User: The target is a DUF4468 domain-containing protein: MIKRFAYLIFINLLCLSFTSKADEITLESIPSTEGAGLICRKNKIEINIYGETYRGKITVIKNSNRYQVISNAEYYNVPIYYHDENIKSEVVFTVTKRYFIQNKKVVSAISSDPIDKEKAEEELSLISIALKEAHENKKCLSWNIQ

The starting design is a 69-residue minibinder: MTEKRLRINPLDPDEAAEEIVLYDPEVVAREDGWVEARSRLPDGDVLTFENERVDDGDDLNSEFFELID

Where do they meet?

Model: The binder's fifth strand pairs with the target strand running from Val107 to Ser111. Other binder residues cover the target's Phe100 and Ile110, reach a patch around Ile61 and Tyr67, and form salt bridges with Lys44, Arg66, Arg98, Lys105 and Lys117. All structures and binding effects here are computed, not measured.

User: Each mutant is compared with the incumbent, the best design so far. The binder's loop residue Leu11 rests against the target's Ile61, Arg66, Tyr67 and Gln68, and its Phe49 against the target's Ile110. What about serine in place of Leu11, with tyrosine in place of Phe49?

Model: Predicted affinity falls, and the mutant cannot be placed reliably. Serine probably leaves the loop's patch uncovered, while tyrosine brings a hydroxyl to a greasy contact. Either could be responsible.

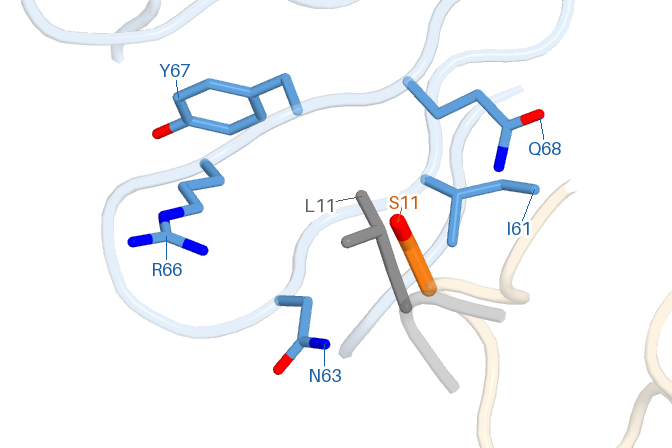
Serine in place of Leu11 near the target's Ile61, Arg66 and Tyr67, with the old side chain gray, the new one orange and target residues blue. The close-ups each come from a single predicted structure, whose polar contacts are dashed; the text follows the consensus of the predictions, so the two can differ.

User: The binder's Glu63, in a loop, forms a salt bridge with the target's Arg66 and a hydrogen bond with Gln102. What does glutamine do there?

Model: Predicted affinity holds about steady, so the incumbent stays. Glutamine keeps the bond to Gln102 but loses Arg66, suggesting that this salt bridge adds little.

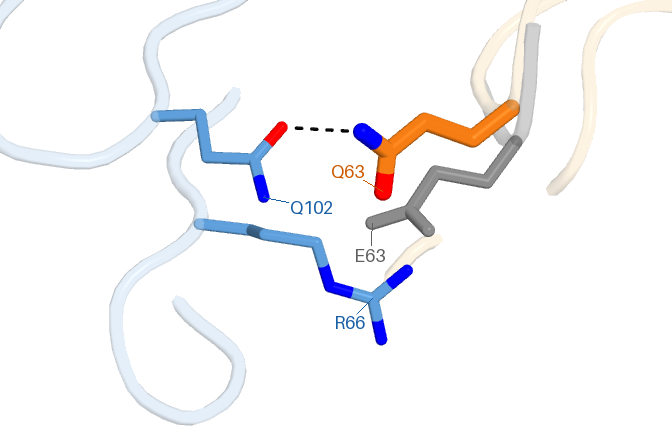
Glutamine in place of Glu63, beside the target's Arg66 and Gln102.

User: And arginine in place of Leu6, which only grazes the target's Ile110 from the binder's first strand?

Model: This mutant is less likely to bind, by the model, and has no dependable pose. A charge may be unwelcome beside a hydrophobic patch, though so faint an original contact explains little.

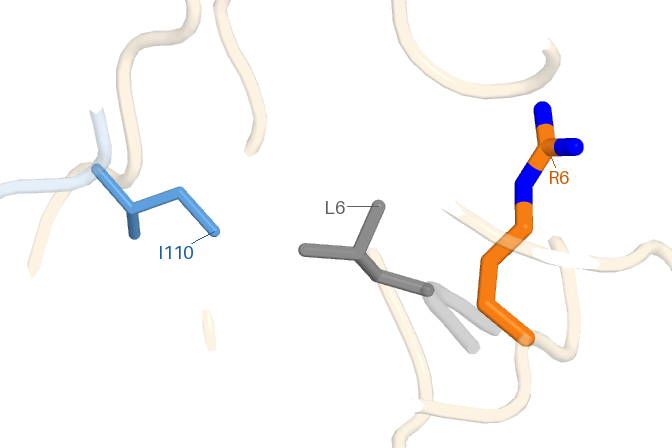
Arginine in place of Leu6, overlaid on the earlier pose near the target's Ile110.

User: On the binder's pairing strand, Glu50 makes a backbone hydrogen bond with the target's Ala109 and contacts Ile115 and Lys117. The binder's Phe65 lies on the target's Phe100 and Ser108. Suppose proline takes the place of Glu50, and arginine that of Phe65?

Model: The predicted effect is negative, with no clear placement on the target. Proline lacks the backbone NH used in strand pairing, and arginine puts a charge against an aromatic ring. This mutant cannot separate the two effects.

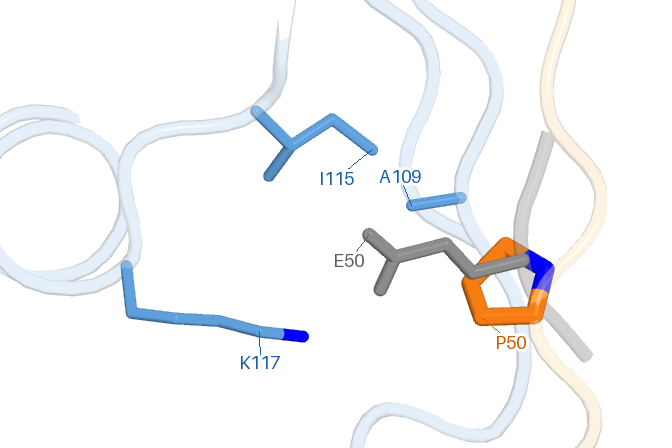
Proline in place of Glu50, overlaid on the earlier pose by the target's Ala109, Ile115 and Lys117.

User: What about aspartate in place of the binder's Glu63, the partner of the target's Arg66 and Gln102?

Model: It performs much like the incumbent in silico and is not kept. The shorter side chain hardly reaches either partner, so neither contact appears essential.

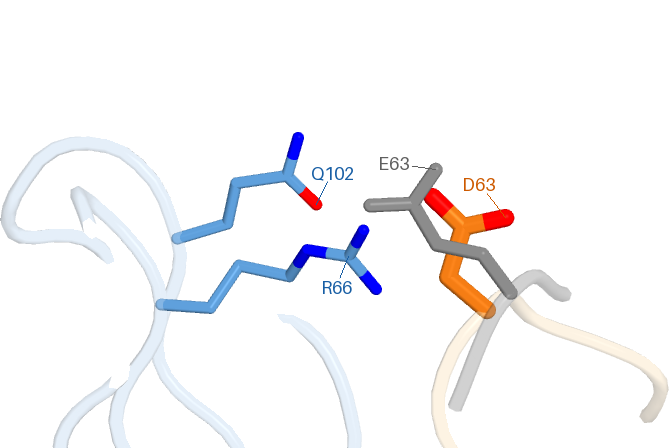
Aspartate in place of Glu63, with the target's Arg66 and Gln102.

User: Next door, the binder's Phe64 nestles against the target's Arg66, Phe100 and Val107. How does leucine fare there?

Model: It underperforms in silico, and its pose is uncertain. Leucine is hydrophobic too, but its short, branched side chain may not span the surface that the ring covers.

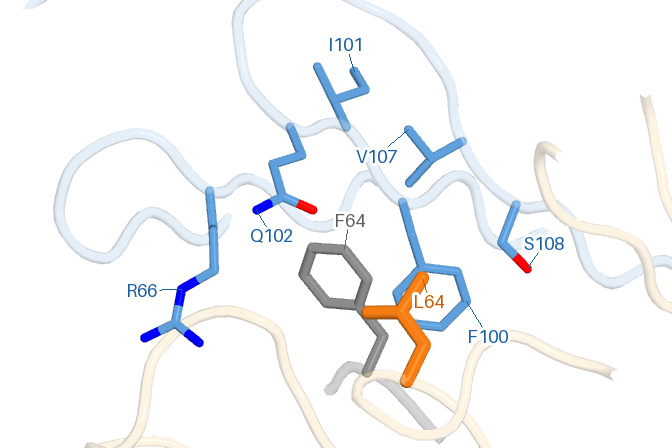
Leucine in place of Phe64, overlaid on the earlier pose near the target's Arg66, Phe100 and Val107.

User: The binder's Trp34, in its fourth strand, lies over the target's Val106, Val107 and Ser108, while its loop residue Asn61 has no lasting contact. What about tyrosine in place of Trp34, with aspartate in place of Asn61?

Model: Predicted affinity rises sharply, and this mutant becomes the incumbent. Tyr34 hydrogen-bonds to the backbone of the target's Val106, and the binder's Thr48 now touches the target's Ile115. Asp61 makes no lasting contact, though its charge may suit this basic site. The new hydrogen bond is a plausible cause, but neither mutation is tested alone.

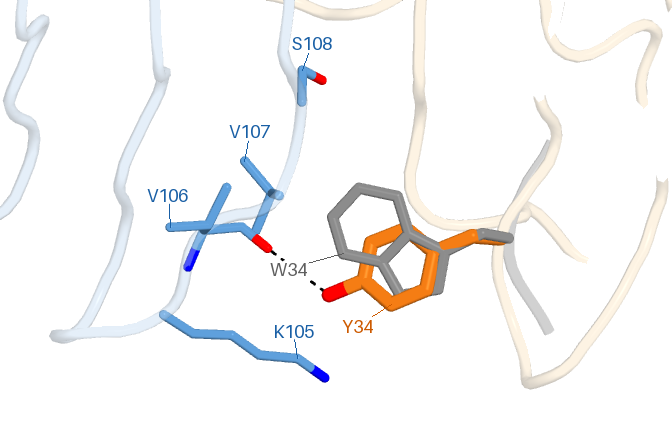
Tyrosine in place of Trp34, beside the target's Val106, Val107 and Ser108.

User: The binder's Ile8 sits against the target's Arg98, Phe100 and Ile110. Its Glu52 pairs with the backbone of the target's Val107 and forms a salt bridge with Lys105. What follows from arginine in place of Ile8 and histidine in place of Glu52?

Model: Predicted affinity decreases steeply, and no trustworthy pose emerges. Arginine would bring positive charge into a hydrophobic cluster beside Arg98, and histidine gives up the salt bridge. Their shares of the loss are unknown.

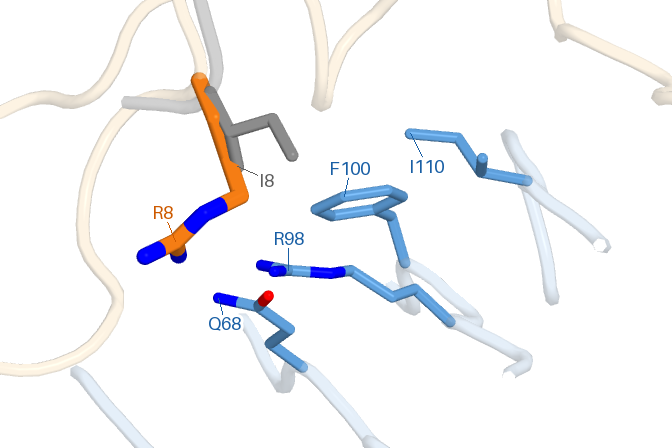
Arginine in place of Ile8, overlaid on the earlier pose among the target's Arg98, Phe100 and Ile110.

User: What about proline in place of the binder's Glu50 by itself, at the backbone bond to the target's Ala109?

Model: The predicted effect is strongly negative, and the binder finds no settled position. Proline is therefore enough to do damage, probably because it interrupts the pairing of the two strands.

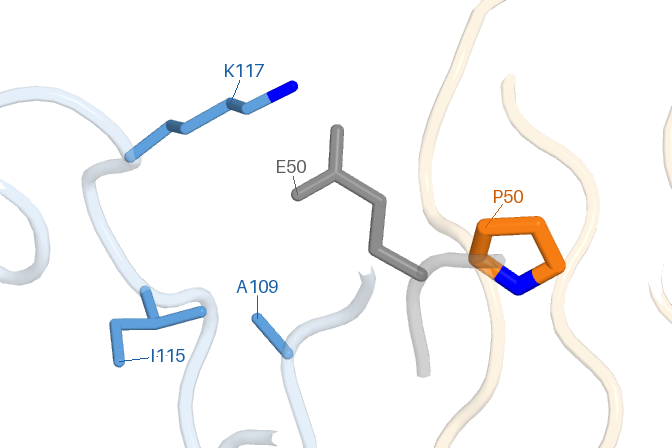
Proline in place of Glu50, with the target's Ala109, Ile115 and Lys117.

User: Glu18, in the binder's second strand, forms a salt bridge with the target's Arg98. And with asparagine there?

Model: The mutant is far less likely to bind, by the model, and its placement is unreliable. Asparagine is shorter and neutral, so Arg98 presumably loses its partner. This charge pair seems to matter much more than the one at binder position 63.

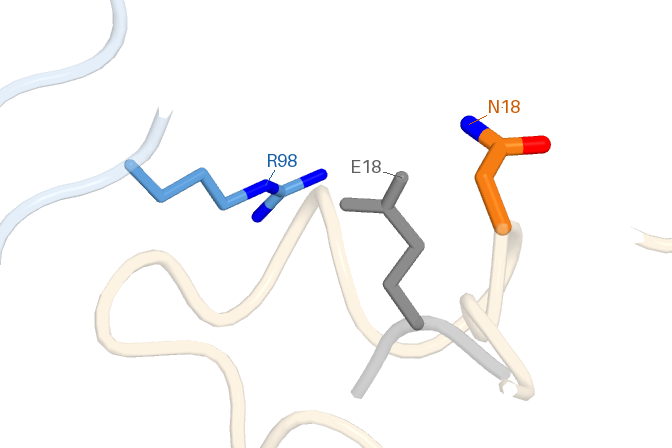
Asparagine in place of Glu18, overlaid on the earlier pose near the target's Arg98.

User: Glu36, in the binder's fourth strand, has no persistent contact with the target. What does lysine in its place do?

Model: It outperforms the incumbent in silico and takes over. Lys36 has no persistent contact either. The binder's Thr48 gains hydrogen bonds to the backbone of the target's Ser111 and Asp113 while leaving Ile115, and the binder's Glu50 loses its salt bridge to Lys117. The benefit may be indirect, as these contacts do not clearly account for it.

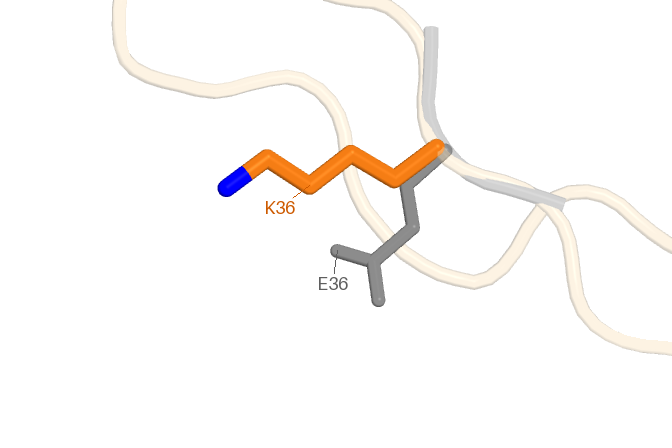
Lysine in place of Glu36, with no target residue close enough to be drawn.

User: What about aspartate in place of the binder's Phe64, the ring against the target's Arg66, Phe100 and Val107?

Model: Predicted affinity decreases. Aspartate forms a salt bridge with Arg66, hydrogen-bonds to the target's Ser108 and still touches Phe100, but loses Val107. Polar bonds apparently cannot replace the coverage of a large nonpolar side chain.

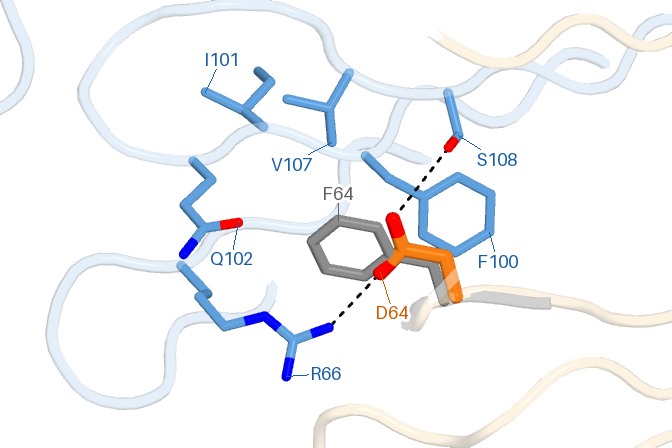
Aspartate in place of Phe64, among the target's Arg66, Phe100, Val107 and Ser108.

User: And glutamine in place of the binder's Glu52, which contacts the target's Lys105 and Val107?

Model: The predicted effect is about neutral, leaving the incumbent in place. Glutamine lets go of Lys105 but keeps both the packing and the backbone bond with Val107. The salt bridge looks dispensable.

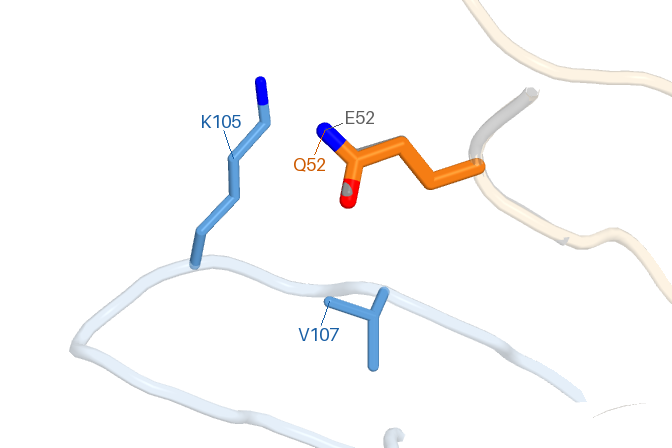
Glutamine in place of Glu52, beside the target's Lys105 and Val107.

User: The binder's Glu50 now leans on the target's Ala109 and Ile115, with its backbone still bonded to Ala109. What about glycine there?

Model: This mutant is more likely to bind, by the model, and is the new incumbent. Unlike proline, glycine keeps the backbone bond. The binder's Lys36 now rests on Ile115 and hydrogen-bonds to its backbone, and the binder's Thr48 touches Ile115 again. Removing the side chain probably makes room for these neighbors.

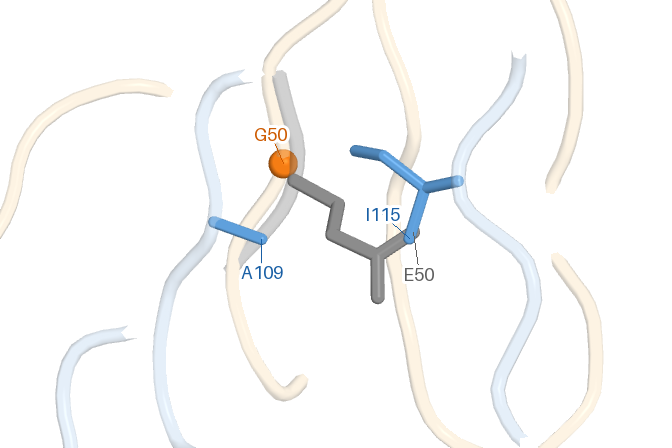
Glycine in place of Glu50, with the target's Ala109 and Ile115.

User: The binder's loop residue Asp12 just brushes the target's Ile61. How does serine do in its place?

Model: Predicted affinity is essentially unchanged, and the incumbent remains. Serine makes only glancing contact with the target's Asn63, as fits a position on the rim of the interface.

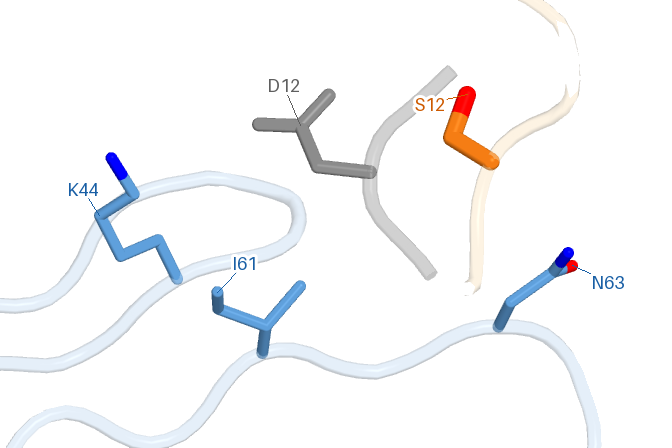
Serine in place of Asp12, near the target's Lys44, Ile61 and Asn63.

User: The binder's Phe64 covers the target's Arg66, Phe100 and Val107, and its Phe65 covers Phe100, Ser108 and Ile110. What about methionine in place of Phe64, with histidine in place of Phe65?

Model: The mutant roughly matches the incumbent in silico and is not carried forward. Met64 shifts to lie along the target's Arg98 to Phe100 and Ser108 to Ile110, while His65 retains only Ile110. The binder's Leu11 gains contacts, but its Tyr34 and Lys36 lose their hydrogen bonds to the target. Long, flexible methionine may provide coverage that leucine and aspartate cannot, although it is only seen alongside histidine.

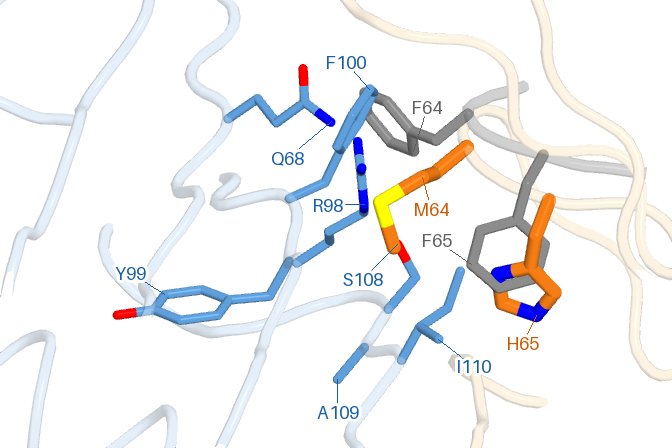
Methionine in place of Phe64 and histidine in place of Phe65, with the target's Arg98, Phe100, Ser108 and Ile110.

User: What about lysine in place of Phe49, which meets the target's Ile110 from the binder's pairing strand?

Model: Predicted affinity falls a long way. Lysine still touches Ile110, but the binder's Leu6, Lys36 and Glu52 lose their packing on the target's Ile110, Ile115 and Lys105, respectively. A charge in this hydrophobic spot probably unsettles the wider interface.

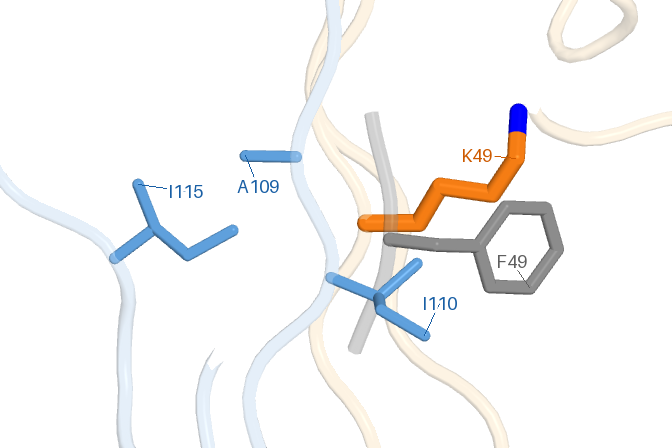
Lysine in place of Phe49, near the target's Ala109, Ile110 and Ile115.

User: The binder's Leu11 fits among the target's Ile61, Asn63, Arg66, Tyr67 and Gln68, with a backbone hydrogen bond to Asn63. And asparagine in its place?

Model: It underperforms by a wide margin in silico. Asparagine keeps the bond to Asn63 and adds one to the backbone of Ile61, but the packing disappears. The two side chains are similar in size, so nonpolar character seems to be what counts.

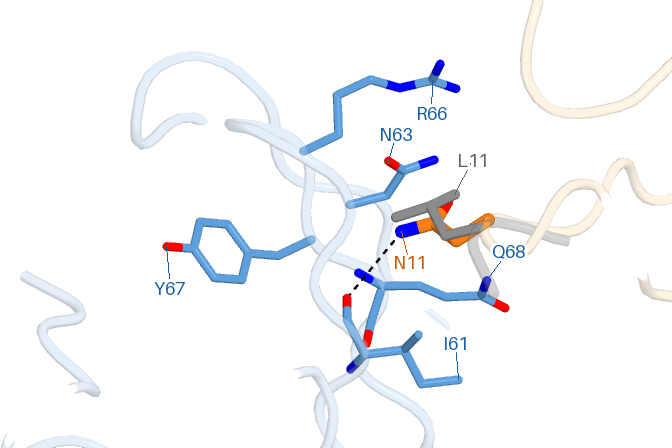
Asparagine in place of Leu11, among the target's Ile61, Asn63, Arg66, Tyr67 and Gln68.

User: Which design comes out best?

Model: The one carrying Tyr34, Lys36, Gly50 and Asp61. It is far more likely to bind than the starting design, by the model, and its interface is confidently predicted.

Its sequence is: MTEKRLRINPLDPDEAAEEIVLYDPEVVAREDGYVKARSRLPDGDVLTFGNERVDDGDDLDSEFFELID

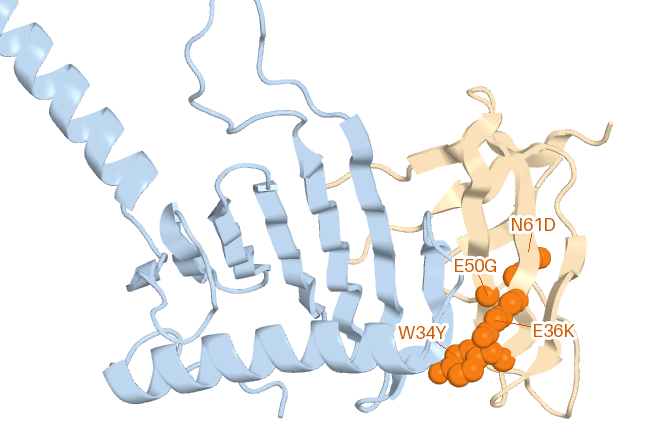
The final complex, with the target pale blue, the binder pale orange and the side chains that differ from the start as orange spheres.

User: So what does this target want from a binder?

Model: The predictions favor an unbroken binder strand, from Thr48 to Glu52, paired with the target's Val107 to Ser111. At binder position 50 they favor glycine, which keeps the backbone bond and seems to let Lys36 reach the target's Ile115. Tyr34 bonds to the backbone of the target's Val106, though its benefit is not separated from that of Asp61.

They also favor nonpolar side chains on the binder: leucine at 11 for the target's Ile61 and Tyr67 patch, phenylalanine at 49 against Ile110, and a large or long residue at 64 over Phe100. The binder's Leu6, Ile8 and Phe65 complete that cover.

Among the salt bridges tested, the one to preserve joins the binder's Glu18 to the target's Arg98, whereas binder positions 12, 52 and 63 tolerate the polar swaps tried. The predictions argue against proline in the pairing strand, charged residues over the target's Phe100 and Ile110, and trading hydrophobic packing for extra hydrogen bonds.